Interviewer: The target is the Macro domain of TM_0508, an uncharacterized protein from Thermotoga maritima: AEVRKELEYKGKKIRIVKGDITREEVDAIVNAANEYLKHGGGVAGAIVRAGGSVIQEESDRIVQERGRVPTGEAVVTSAGKLKAKYVIHTVGPVWRGGSHGEDELLYKAVYNALLRAHELKLKSISMPAISTGIFGFPKERAVGIFSKAIRDFIDQHPDTTLEEIRICNIDEETTKIFEEKFSV

The starting nanobody, numbered sequentially along its chain, is: QVQLQESGGGLEQAGDSLRLSCAASGLTFSTYTMGWFRQAPGKEREFVAYILPNGVLTYYTNSVKGRFTISRDNAKNTVYLQMNSLKPEDTAVYYCARNKKSTVVVLRQEDAYWGQGTQVTVSS

Designer: All structures and binding effects here are predictions, not measurements, and may be mistaken.

Interviewer: The first trial is Y50S/V56T, in the binder's CDR2. What happens?

Designer: Y50 grazes the target's I62, and V56 rests against its E119. The variant ranks far lower than the parent sequence, with no reliable binding pose predicted. Both substitutions reduce nonpolar surface, which may loosen the fit.

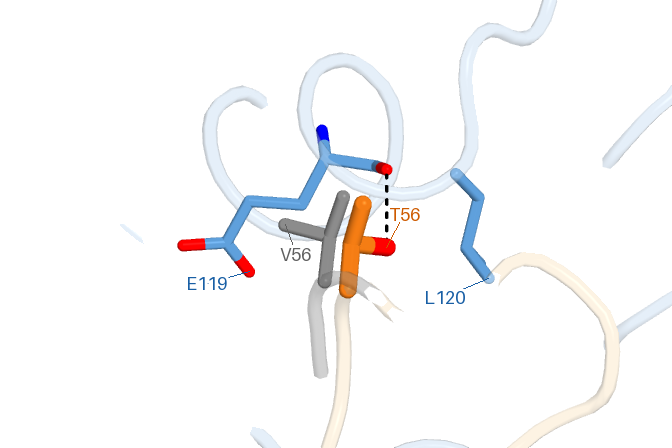
V56T beside target E119 and L120, with the old side chain gray, the new one orange and target residues blue. Dashes in these pictures mark polar contacts in a single prediction; some don't hold up in repeat predictions, and the text doesn't count them.

Interviewer: What about N54S/V105W/E110T?

Designer: N54 hydrogen-bonds to the backbone of target E119. In CDR3, V105 nestles against target V76, T77, S78 and Y86, while E110 forms a salt bridge with R61. This ranks much lower, and its placement is uncertain. Tryptophan may overfill the valine's site, and threonine cannot keep the salt bridge.

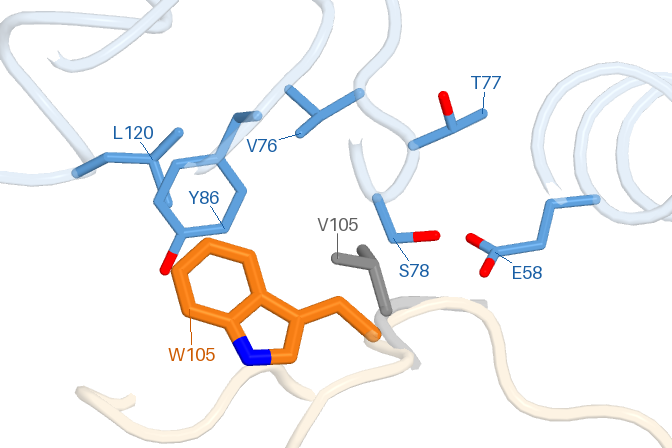
V105W laid onto the parent's pose, with target E58, V76, T77, S78, Y86 and L120.

Interviewer: And L107Y/E110Q?

Designer: Both face target R61, L107 with a glancing contact and E110 with its salt bridge. The pair ranks far lower, without a dependable pose. Glutamine keeps glutamate's shape but not its charge, which could matter, though the bulkier tyrosine might also be responsible.

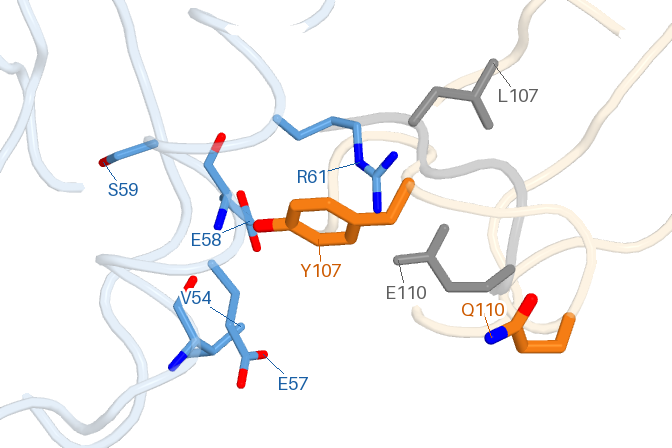
L107Y/E110Q laid onto the parent's pose, with target V54, E57, E58, S59 and R61.

Interviewer: How does T58A/V104R fare?

Designer: The binder's T58 has no consistent target contact, and V104 only brushes target E58 and S78. The variant ranks far higher and becomes the parent sequence. A58 still makes no regular contact, but R104 lies against the helical target residue V54, and binder T103 and V105 gain backbone hydrogen bonds to S78. Arginine's longer reach may help seat CDR3, although an indirect contribution from alanine is possible.

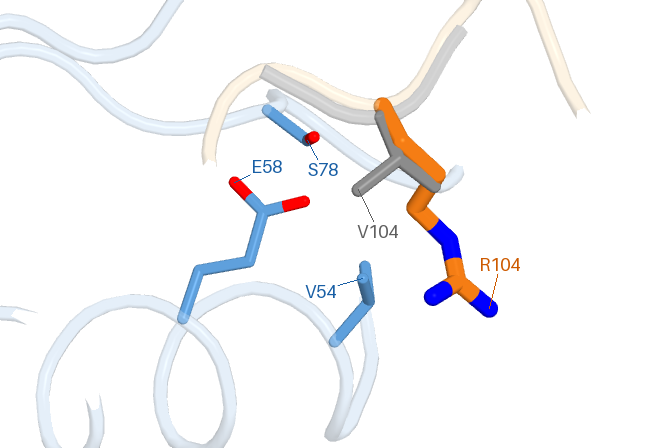
V104R with target V54, E58 and S78.

Interviewer: On that background, what does L52P/L57I/E110P do?

Designer: L52 skims target L120, L57 lies across R116, E119 and L120, and E110 pairs with R61. It ranks much lower, and no convincing complex emerges. Two prolines could distort the loops, and the charge pair is forfeited, so this says little about isoleucine alone.

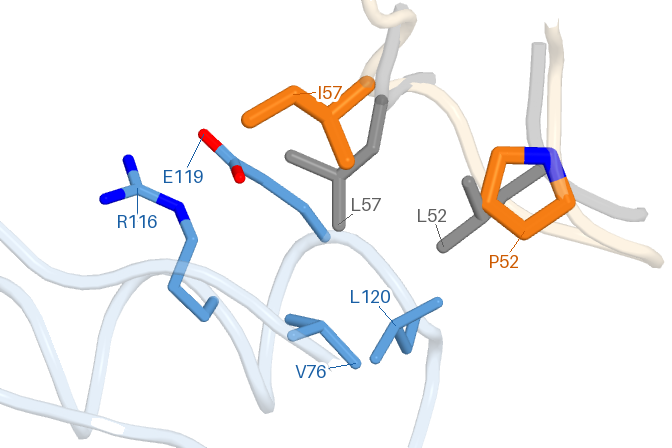
L57I and L52P with target V76, R116, E119 and L120.

Interviewer: Next is L52V/V105Y/V106K.

Designer: L52 has its light contact with target L120. V105 sits on the V76 to S78 strand region and Y86, with backbone hydrogen bonds to E58 and S78. V106 also bonds to E58 through backbone and fits against E58, R61 and I62. The combination ranks far lower, with no trustworthy pose. Tyrosine may crowd the site, and lysine would bring positive charge near R61.

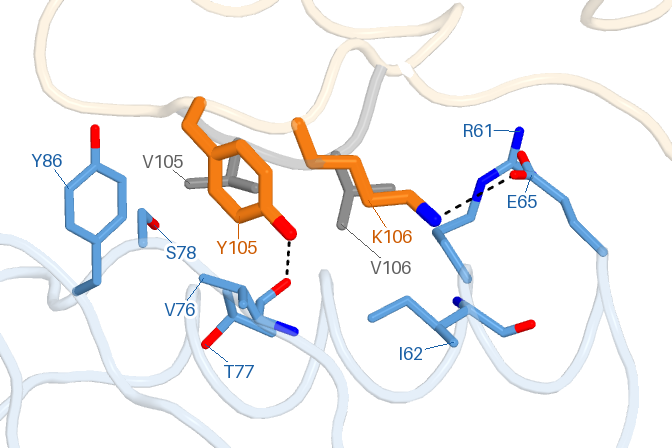
V105Y and V106K with target R61, I62, E65, V76, T77, S78 and Y86.

Interviewer: What comes of N54L/Y59H/V106I?

Designer: N54 bonds to the target's E119 backbone, Y59 leans on R66, and V106 sits against the helix carrying E58, R61 and I62. These rank far lower together and leave the pose unresolved. Leucine cannot make a side-chain hydrogen bond, histidine offers less surface, and isoleucine adds bulk. Any of these could contribute.

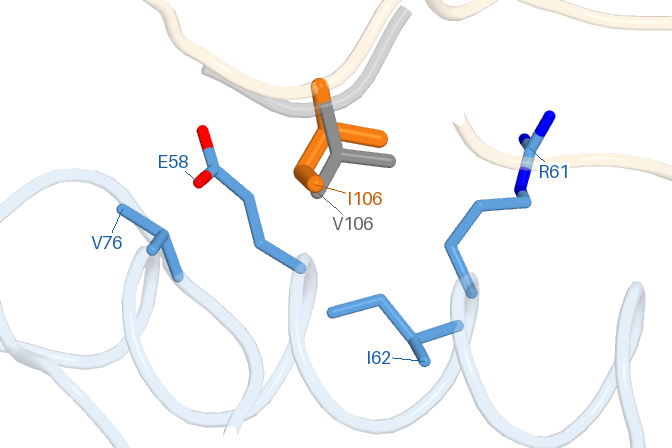
V106I with target E58, R61, I62 and V76.

Interviewer: And L52W/E110L?

Designer: L52 just reaches target L120, while E110 holds R61. The design ranks much lower, with no credible placement. Every replacement of E110 so far removes its charge and fares poorly, which suggests the salt bridge matters, but each comes with other substitutions.

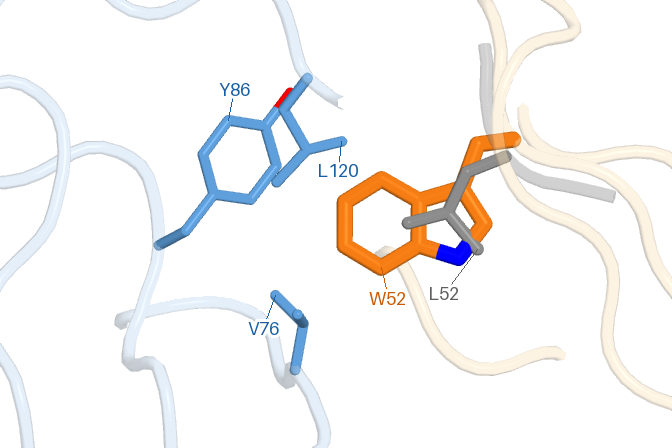
L52W with target V76, Y86 and L120.

Interviewer: What about R108N/Q109R?

Designer: R108 forms a salt bridge with target E57 but also presses against the similarly charged R61, which Q109 grazes. This pair ranks higher and is carried forward. N108 hydrogen-bonds to R61 while still resting on it, and R109 finds no stable partner. The E57 bridge is gone, as are the backbone bonds from binder T103 and V105 to S78. Trading repulsion for a hydrogen bond plausibly outweighs those losses.

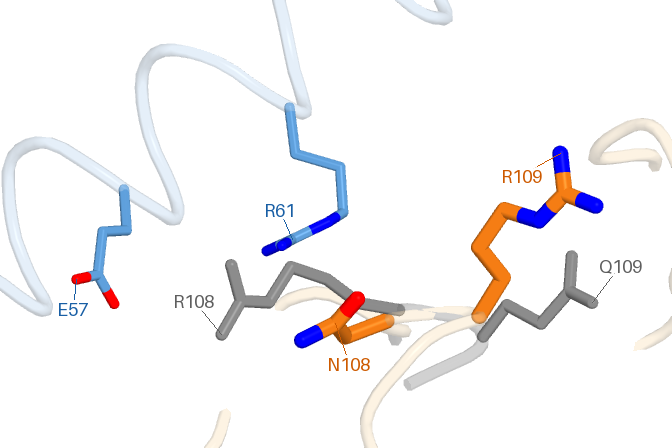
R108N and Q109R with target E57 and R61.

Interviewer: How does T103D/R104F compare?

Designer: T103 lightly meets target S78, and R104 lies against V54. It ranks far lower than the parent sequence. Yet D103 and F104 keep those contacts, and binder R109 gains a salt bridge with target E65, so the contacts don't explain the drop. Removing a positive charge and adding a negative one near the acidic E57 and E58 may be unfavorable.

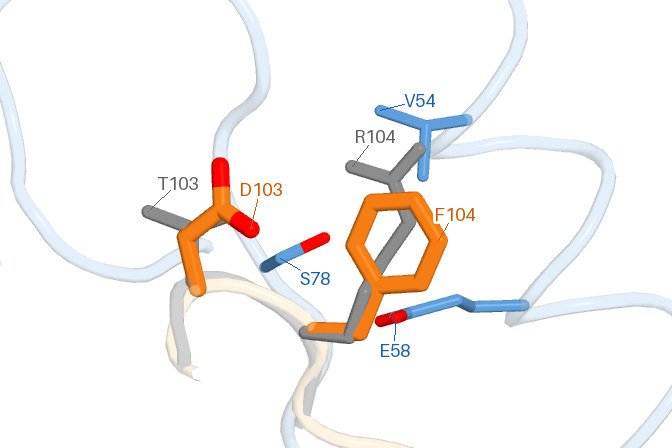
R104F and T103D with target V54, E58 and S78.

Interviewer: Then L52I/V106L?

Designer: L52 is at the edge of target L120, and V106 is tucked against E58, R61 and I62. Conservative as they look, the substitutions rank much lower and give no clear pose. Both residues stay hydrophobic, so altered branching or size is the likelier cause.

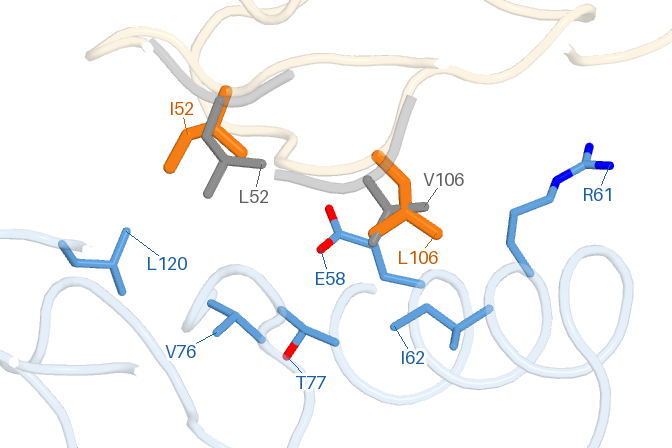
V106L and L52I with target E58, R61, I62, V76, T77 and L120.

Interviewer: What happens with N54Q/V56Q/Y59M?

Designer: N54 and V56 both engage target E119, by hydrogen bond and packing respectively, and Y59 contacts R66. The trio ranks higher, making it the new parent sequence. Q54 has no lasting contact, Q56 settles on L120, and M59 reaches V75 as well as R66.

Elsewhere, binder R104 adds contact with target E58, while N108 loses its packing against R61 but keeps the hydrogen bond. Like charges also approach, with binder K65 near target R66 and R109 near R61. Better nonpolar contact from the flexible methionine and Q56 may compensate, though no substitution is isolated.

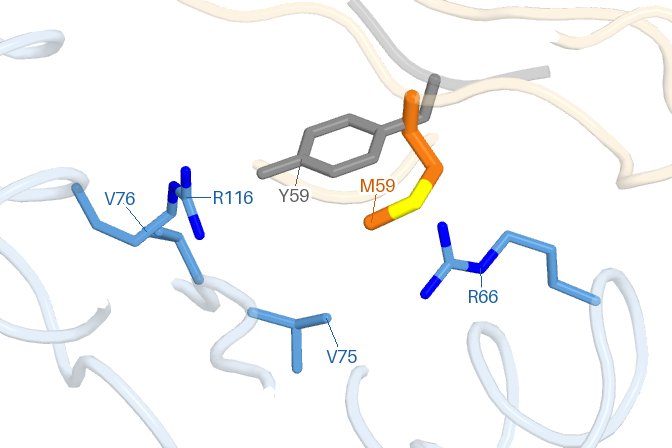
Y59M with target R66, V75, V76 and R116.

Interviewer: And V106I/N108S?

Designer: V106 has its backbone bond to target E58 and its packing along that helix, and N108 hydrogen-bonds to R61. The result ranks far lower. I106 touches the same residues and S108 lies against R61, but both hydrogen bonds disappear, and binder V105 loses target V76. The extra methyl group may displace the loop, and serine may be too short to bond.

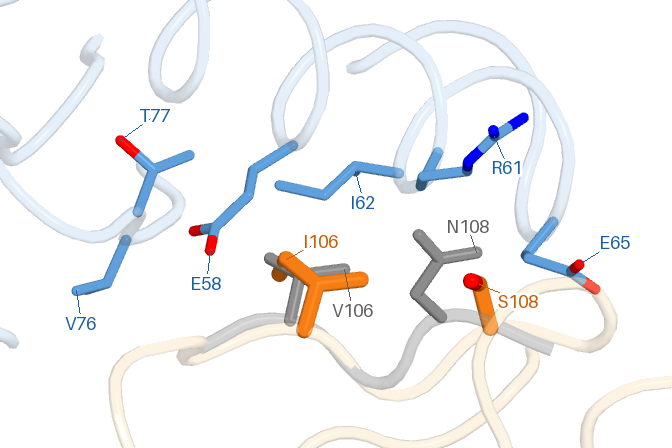
V106I and N108S with target E58, R61, I62, E65, V76 and T77.

Interviewer: What does Q56I/R104Y/V106K give?

Designer: Q56 contacts target L120, R104 covers V54 and E58, and V106 sits against E58, R61 and I62. This trial ranks much lower, with the pose in doubt. Lysine at 106 and an aromatic at 104 have each appeared in a poorly ranked variant before, so crowding or mismatched charge is plausible.

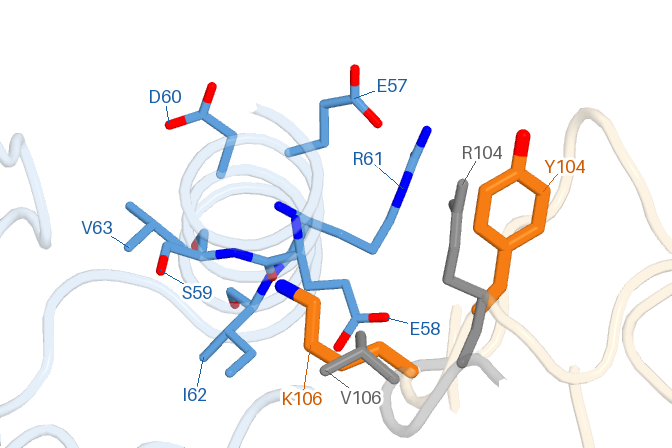
V106K and R104Y laid onto the parent's pose, with target E57, E58, S59, D60, R61, I62 and V63.

Interviewer: How about L107I/N108T/R109F?

Designer: L107 brushes target R61 and N108 hydrogen-bonds to it. R109 lies near its positive charge and, in this parent sequence, forms a salt bridge with target E65. The variant ranks far lower. I107 and T108 only skim R61, while F109 stacks against it. Binder M59, R104 and V105 lose contact with target V75, E58 and V76 respectively. Giving up two polar links probably costs more than relieving the repulsion gains.

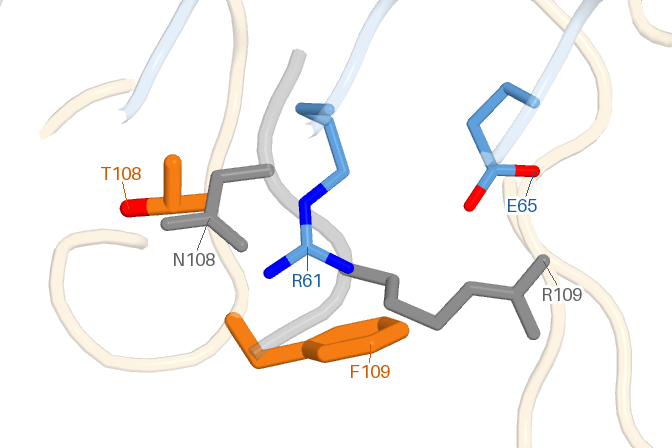
R109F and N108T with target R61 and E65.

Interviewer: Which design is best overall?

Designer: The one combining T58A/V104R, R108N/Q109R and N54Q/V56Q/Y59M. It ranks far higher than the start, and its interface is predicted with confidence. Its sequence is: QVQLQESGGGLEQAGDSLRLSCAASGLTFSTYTMGWFRQAPGKEREFVAYILPQGQLAMYTNSVKGRFTISRDNAKNTVYLQMNSLKPEDTAVYYCARNKKSTRVVLNREDAYWGQGTQVTVSS

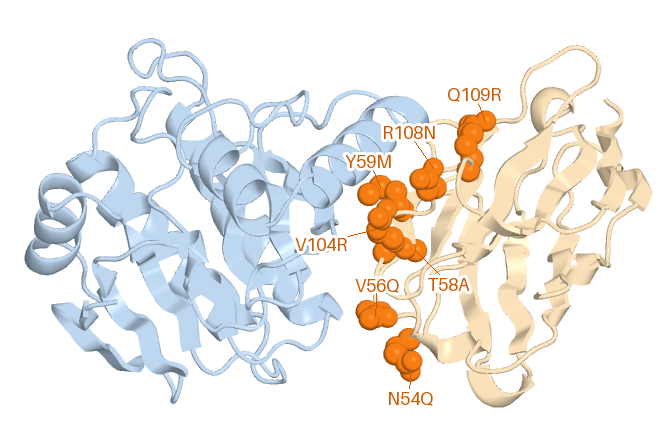
The whole final complex, with the target pale blue, the binder pale orange and side chains that differ from the start as orange spheres.

Interviewer: What does this target want from a binder?

Designer: The predictions favor small, branched valines at binder positions 105 and 106, the first against target V76 to S78 and Y86, the second against the R61 and I62 helix, both with backbone bonds to E58. Around them, they favor arginine at 104 reaching V54 and E58, asparagine at 108 and glutamate at 110 engaging R61, and arginine at 109 pairing with target E65, which framework F47 also contacts. In CDR2, they favor medium-sized, flexible side chains, with Q56 and L57 on target L120 and M59 on V75 and R66.

The modelled results argue against enlarging 105 or 106, placing aromatics at 104, shortening 108, removing the charge at 110, or replacing L52 despite its slight contact. Because substitutions come in groups, these preferences remain inferences.